Side-chain swaps in a nanobody against UPF0122 protein J5906_01910

The starting design was a 122-residue nanobody that sat against a mostly helical surface of UPF0122 protein J5906_01910, from Acidaminococcaceae. All structures and binding effects described here were predicted by computation, and none was measured.

Target sequence: MAANDFNDRIRFGSLYETYGALLTKKQQQCLELYFCEDCSLAEVAEEMQVSRQAVHDLLKRVEQTLEHYEKILGFLLRMEKTRKLTEEAEAILDRAEKKQDYKELNRLREILVKLQETQES

Starting design: EVQLVESGGGVVQPGGSLRLSCAASGFGSRKLSSYWYRQAAGIERELIASISSKGFKAYADSVKGRFTISRDNSENTMYLQMNSLRAEDTGLYYCVKNVPSGNGPGNYREVWGQGTLVTVSS

Predicted structure:
């Protein structure tokens, strides 16, 4: 069963944001009823005209499919690395502009190299 | 510049309810991945609820069933409905949003509000 743990549910949401367009409409409907509309398994099953076990199995398969896409493509991981590096770079630039203090330029150069590596891997 | 302002905190008795609001202003804040954190004195901040850009909701076990996260896209406002409040819910509550911070995929940063204080007095 997908996303019973809080952190797993947050990750599953991120995977859906990243790869959800690759899922079938039936898969998207199931996820949205369960995770976005807070329907129970029984309520999803009623809406989709299937058994509760079929909903459970569908959610599990979709989770596995999304994790598989991420294992191969790594878009979510790369986006998160890029976000953190960009955020640090912007903070360095803001401090340099406000304080007229350029001590952190070597760190900024390191960040630019790391951003290039993230795009290439 | 995106700014977040929390409101709705206050003093409430155990078993009571509060509704926190997080108003966002500035660049493109609607339908962003958004979060509520809380921090009690002397404790690390705790992520308690989230809502993704596509509306996926998640809750920490400590608040599940009692708290509800929601969003009003027409007013750029996120809410946290807190029911059945307990003394351990006392703390400073922050809203956080992932805001686009530049060009290209993956260019987001976390923007934090200043926090709103919730006190559940016994």
């Amino acid at each position: 069963m997908a996303a019973n743990d809080f952190n797993d549910r947050i990750r599953f949401g991120s995977l859906y944001e990243t790869y959800g367009a690759l899922l079938t409409k039936k898969q998207q409907q199931c996820l949205e009823l369960y995770f976005c509309e807070d329907c129970s398994l029984a309520e999803v099953a009623e809406e989709m005209q299937v058994s509760r076990q079929a909903v459970h199995d569908l959610l599990k398969r979709v989770e596995q499919t999304l994790e598989h896409y991420e294992k191969i493509l790594g878009f979510l991981l790369r986006m998160e690395k890029t976000r953190k590096l960009t955020e640090e770079a912007e903070a360095i630039l803001d401090r340099a502009e406000k304080k007229q203090d350029y001590k952190e330029l070597n760190r900024l150069r390191e960040i630019l190299v790391k951003l290039q590596e993230t795009q290439e891997s | 510049e995106v700014q977040l302002v929390e409101s709705g905190g206050g003093v409430v008795q155990p078993g009571g309810s509060l509704r926190l609001s997080c108003a966002a202003s500035g660049f493109g804040s609607r339908k962003l991945s958004s979060y509520w954190y809380r921090q009690a004195a002397g404790i690390e901040r705790e992520l308690i609820a989230s809502i993704s850009s596509k509306g996926f909701k998640a809750y920490a076990d400590s608040v599940k069933g009692r708290f509800t996260i929601s969003r009003d896209n027409s007013e750029n406002t996120m809410y946290l409905q807190m029911n059945s409040l307990r003394a351990e819910d006392t703390g400073l509550y922050y809203c956080v949003k992932n805001v686009p911070s530049g060009n290209g995929p993956g260019n987001y940063r976390e923007v934090w509000g200043q926090g709103t204080l919730v006190t559940v007095s016994s």

Numbering runs sequentially along each chain, without an antibody scheme. In the binder's CDR2, Phe56 lay against target Gly13, Tyr16, Phe35 and Cys36, while Lys57 reached target Arg9, Phe35 and Asp38. Binder Ser33, Ser52 and Ser53 hydrogen-bonded to target Glu17. Framework residues Leu47 and Ala60 rested on target Phe6, and Tyr108 of CDR3 met target Arg83. Each mutant was made from, and compared with, the best design so far, called the template.

The first mutant, G55I with Y59L, weakened the modelled interaction. In CDR2, Gly55 had grazed target Phe35 and Cys36, and Tyr59 had grazed target Phe6. The mutant could not be placed reliably, so its contacts were unknown. A branched isoleucine may have needed more room than glycine left.

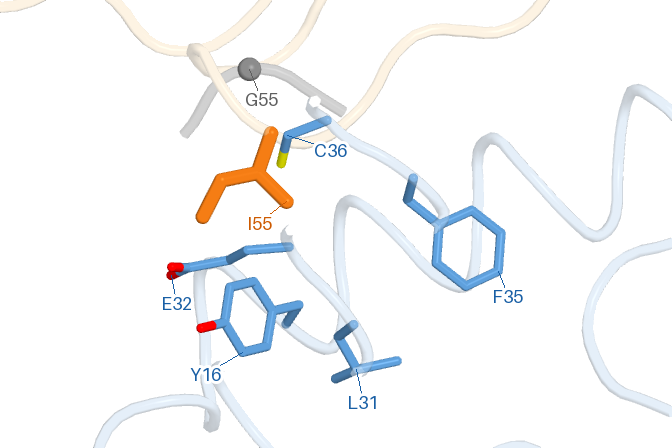
G55I is overlaid on the template's pose near target Tyr16, Phe35 and Cys36, with the old residue gray, the new one orange and the target blue. These views use one predicted model apiece and draw its polar contacts as dashes; a bond that most other predictions lack is treated as absent in the text.

With G55D and K57G, the predicted interaction was also weaker, and no dependable pose emerged. Binder Lys57 had made backbone hydrogen bonds to target Arg9 and Phe35 and a salt bridge to Asp38. Removing its positive charge while adding an acid nearby plausibly suited that aspartate poorly.

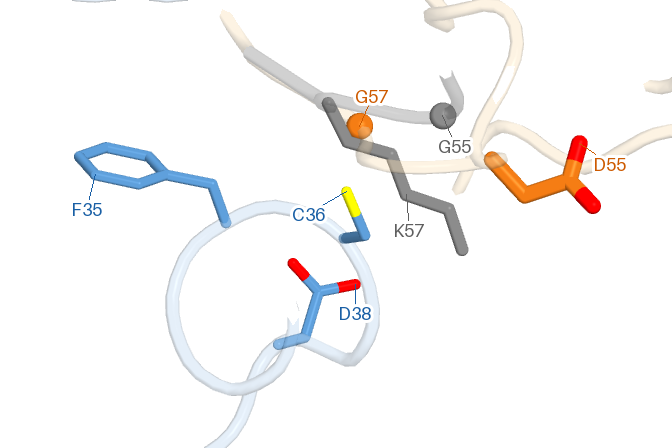
K57G and G55D are overlaid on the template's pose beside target Phe35, Cys36 and Asp38.

Pairing K57N with Y108Q gave a weaker modelled interaction, again with uncertain placement. Neutral asparagine could not reproduce the salt bridge to target Asp38, and glutamine had no ring to lay against target Arg83. Either loss could have mattered.

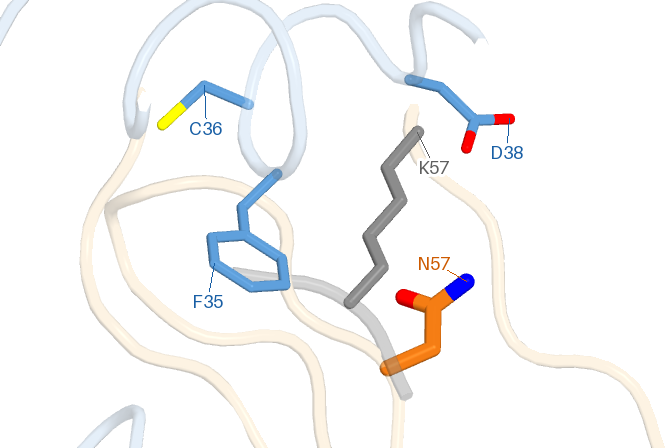
K57N is shown with target Phe35, Cys36 and Asp38.

The CDR3 swaps S101R and E110S made the modelled interaction stronger, and this mutant became the template. Binder Ser101 had only brushed target Glu90, whereas the long, positive arginine formed a salt bridge with it and also lay against target Thr86. Binder Glu110 had been near target Arg83 and Glu87, and its replacement made no lasting contact. Binder Phe56 also reached target Leu31. The new charge pair was a likely contributor, though removing an acid near Glu87 may have helped too.

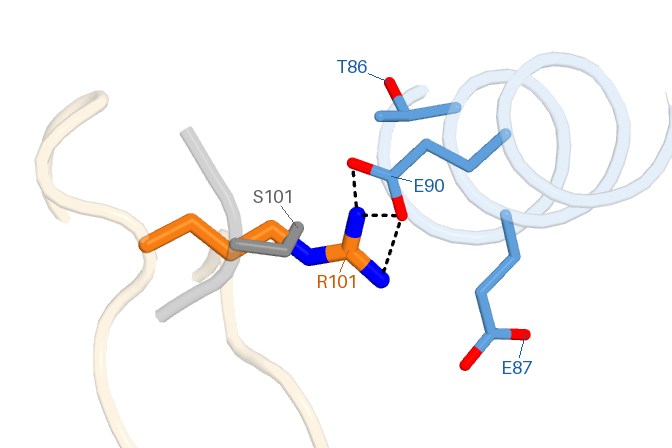
S101R is shown with target Thr86, Glu87 and Glu90.

P105A with Y108D left the modelled interaction essentially unchanged, so the template stayed. Alanine gave up the proline's contact with target Met79. Aspartate only skimmed target Arg83, where tyrosine had both packed and hydrogen-bonded, so opposite charges did not guarantee a salt bridge. A new contact between binder Asn107 and target Thr82 may have compensated.

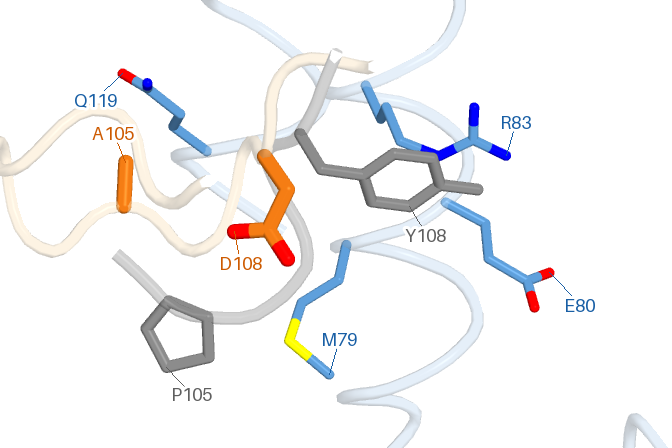
Y108D and P105A are shown with target Met79, Glu80, Arg83 and Gln119.

After S52G and Y59I, the predicted interaction grew stronger, and both CDR2 swaps were kept. Gly52 lost the serine's hydrogen bond to target Glu17, and binder Ser53 retained only its backbone bond to that residue. Ile59 touched target Phe6 lightly, as tyrosine had. These contacts did not explain the gain.

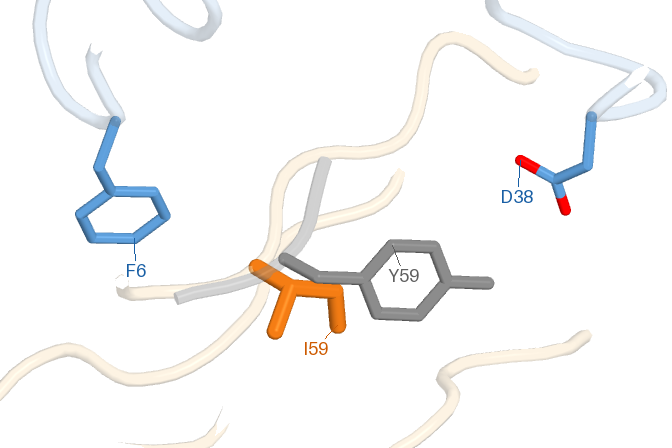
Y59I is shown with target Phe6 and Asp38.

F56T with P105Y made the modelled interaction far weaker, leaving no trustworthy pose. The ring of binder Phe56 had nestled among target Phe12, Gly13, Tyr16, Phe35 and Cys36, a largely aromatic patch that small, polar threonine probably could not cover. Binder Pro105 had only grazed target Met79 in this template, but a bulky tyrosine there may have added to the loss.

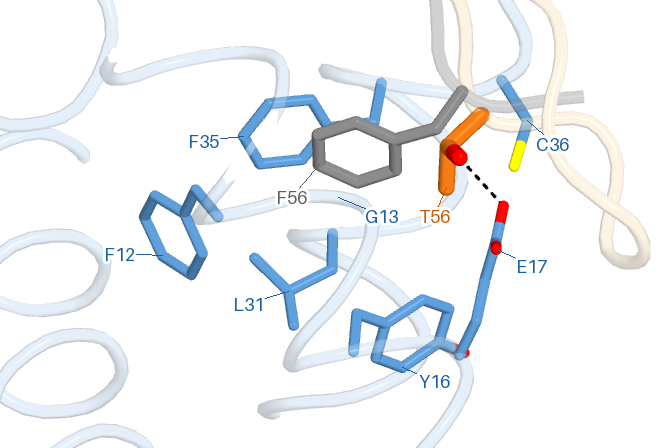
F56T is shown among target Phe12, Gly13, Tyr16, Phe35 and Cys36.

S53G and N107V strengthened the modelled interaction and entered the template. Gly53 kept the backbone hydrogen bond to target Glu17, and binder Lys54 now made one as well. Val107 brushed target Thr82, where asparagine had held no steady contact, and binder Ala58 reached target Ile10. Glycine's flexibility may have let the loop turn its backbone toward the carboxylate, although neither swap was tested alone.

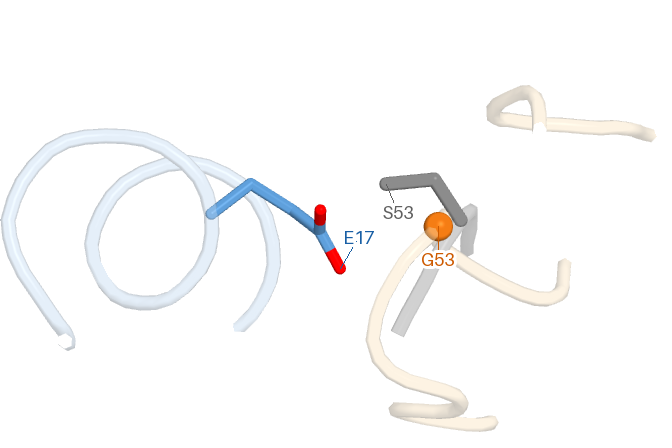
S53G is shown with target Glu17.

The mutant carrying S33N and G55Y had a much weaker predicted interaction and could not be positioned with confidence. Ser33 in CDR1 had been in slight contact with target Glu17, and binder Gly55 with target Glu17, Phe35 and Cys36. A large ring in place of glycine could have crowded this surface or bent the loop.

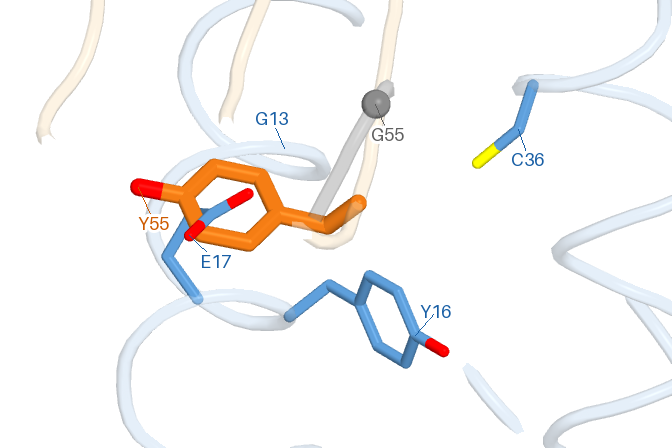
G55Y is overlaid on the template's pose near target Gly13, Tyr16, Glu17 and Cys36.

When G55Y was combined with P105Y, the modelled interaction was again far weaker. Tyr105 found target Phe75, replacing proline's light touch on Met79, while Tyr55 merely grazed target Cys36. Binder Ser33 regained a hydrogen bond to target Glu17, but binder Gly53 and Lys54 lost their backbone bonds to it. This suggested that the CDR2 turn had shifted, at a cost the new contacts could not repay.

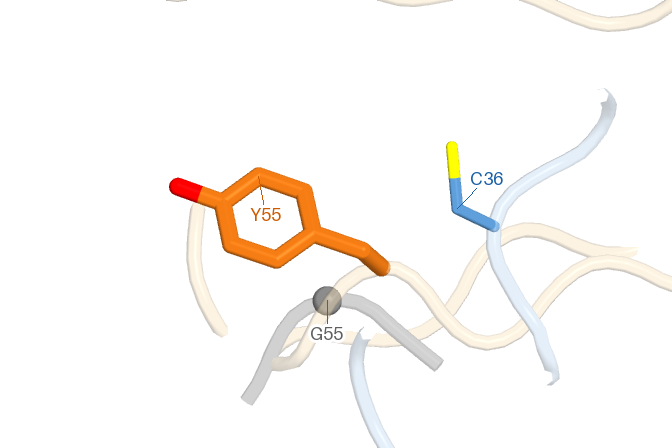
G55Y is shown with target Cys36.

G28I in CDR1 and G104L in CDR3 produced a stronger modelled interaction and were carried forward. Neither position held a steady target contact before or after. Elsewhere, binder Lys57 settled against target Asp38 and binder Tyr108 hydrogen-bonded to target Arg83, although binder Asp61 approached the like-charged target Asp5. The benefit was presumably indirect, perhaps from reduced loop flexibility.

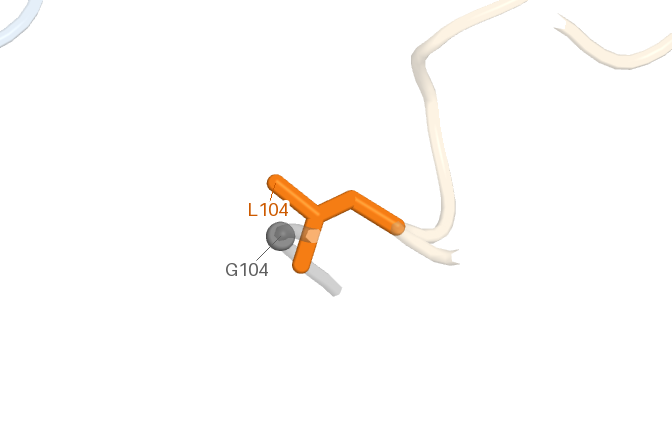
G104L is shown with no target residue close enough to draw.

G55N with A58D weakened the predicted interaction greatly, and no reliable pose remained. Binder Ala58 had fitted against target Phe6 and Arg9. Aspartate might have attracted the arginine, but burying a charge beside a phenyl ring is costly. The loss of Gly55, close to target Glu17, Phe35 and Cys36, was an equally possible cause.

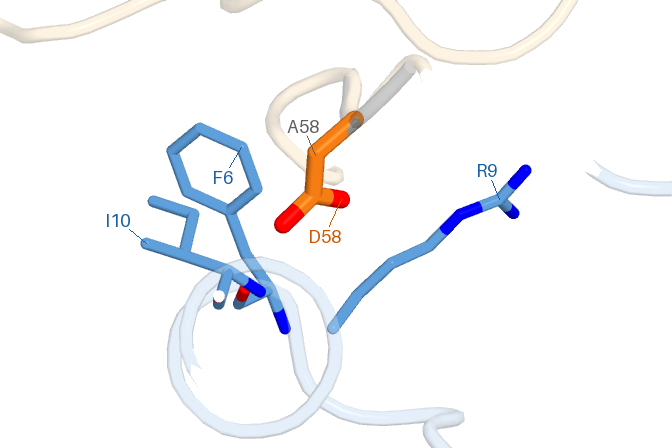
A58D is overlaid on the template's pose beside target Phe6, Arg9 and Ile10.

A far weaker modelled interaction followed from S50R and G55A. Where binder Ser50 had skimmed target Ile10, arginine packed against it, hydrogen-bonded to target Ser14 and formed a salt bridge with target Glu17. However, Ala55 kept only a faint contact with target Cys36, and binder Lys54 lost its backbone bond to Glu17. Arginine may have competed for the glutamate, or even a methyl group at position 55 may have disturbed the turn.

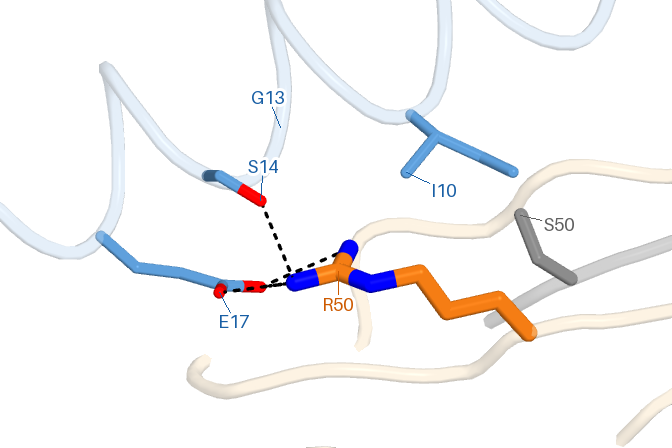
S50R is shown with target Ile10, Gly13, Ser14 and Glu17.

With G52E and F56M, the modelled interaction became much weaker. Binder Glu52 lay against target Gly13 and put a negative charge beside target Glu17, which glycine had only brushed. Methionine kept most of the phenylalanine's neighbours but lost target Arg9. Charge repulsion and the loss of a flat aromatic face were both reasonable explanations.

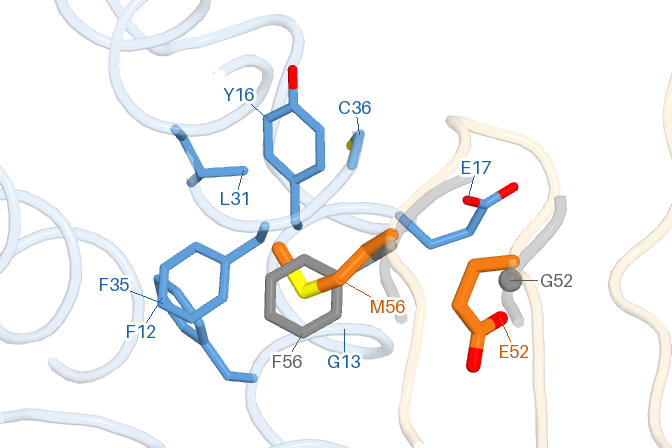
F56M and G52E are shown with target Phe12, Gly13, Tyr16, Glu17 and Phe35.

K31P with K54F sharply weakened the predicted interaction. Binder position 31 made no lasting contact as lysine or proline. Phe54 still rested on target Tyr16 and Glu17, but lacked the lysine's positive charge and its backbone bond to Glu17. Those losses may have mattered, or proline may have distorted CDR1.

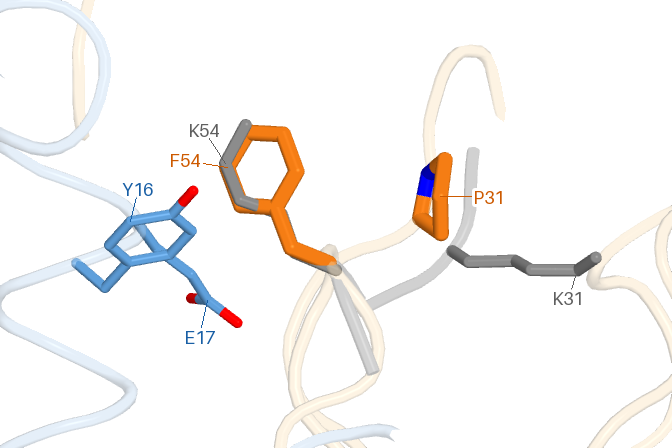
K54F and K31P are shown with target Tyr16 and Glu17.

G53A and Y108P left the modelled interaction weaker. Ala53 preserved glycine's backbone bond to target Glu17, whereas Pro108 traded tyrosine's packing and hydrogen bond with target Arg83 for a glancing touch. Since a similar loss had been tolerated in the mutant containing Y108D, proline's backbone restriction or the added methyl at position 53 may have been responsible.

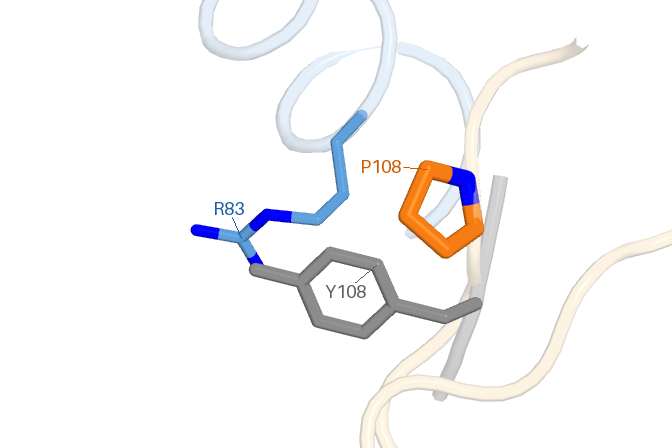
Y108P is shown with target Arg83.

The best design therefore carried G28I, S52G, S53G, Y59I, S101R, G104L, N107V and E110S. Its modelled interaction was far stronger than that of the starting design, and its interface was predicted with confidence.

Final design: EVQLVESGGGVVQPGGSLRLSCAASGFISRKLSSYWYRQAAGIERELIASIGGKGFKAIADSVKGRFTISRDNSENTMYLQMNSLRAEDTGLYYCVKNVPRGNLPGVYRSVWGQGTLVTVSS

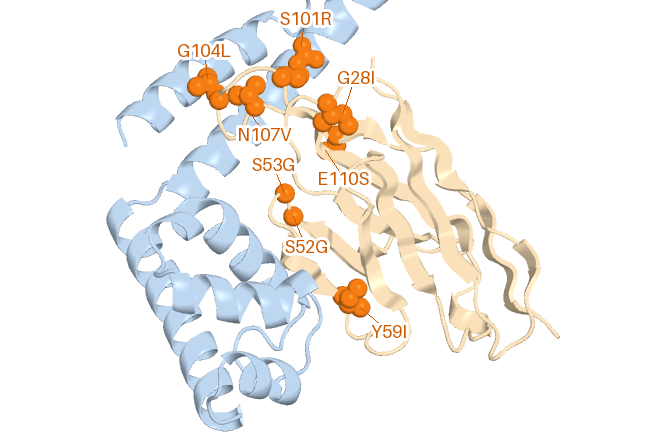
The final complex is shown with the target pale blue, the binder pale orange and the side chains that differ from the start as orange spheres.

Against this target, the predictions favored an interface centred on CDR2. Aromatic Phe56 covered the patch around target Phe12, Tyr16, Leu31 and Phe35. Positive Lys57 paired with target Asp38 while its backbone bonded to Arg9 and Phe35. A compact turn of binder Gly52, Gly53, Lys54 and Gly55 offered backbone hydrogen bonds to target Glu17, and nonpolar binder Leu47, Ala58 and Ala60 met target Phe6. In CDR3, the favored design had positive Arg101 facing target Glu90, with Pro105 and Tyr108 making apparently more replaceable contacts to target Met79 and Arg83.

The predictions disfavored every mutant that put a side chain at binder position 55 or replaced Phe56 or Lys57. They also went against mutants with an acid at 52 or 58, phenylalanine at 54, tyrosine at 105 or proline at 108. Because the swaps came in pairs, these preferences remained inferences, best supported where the pattern recurred, as it did for glycine at position 55.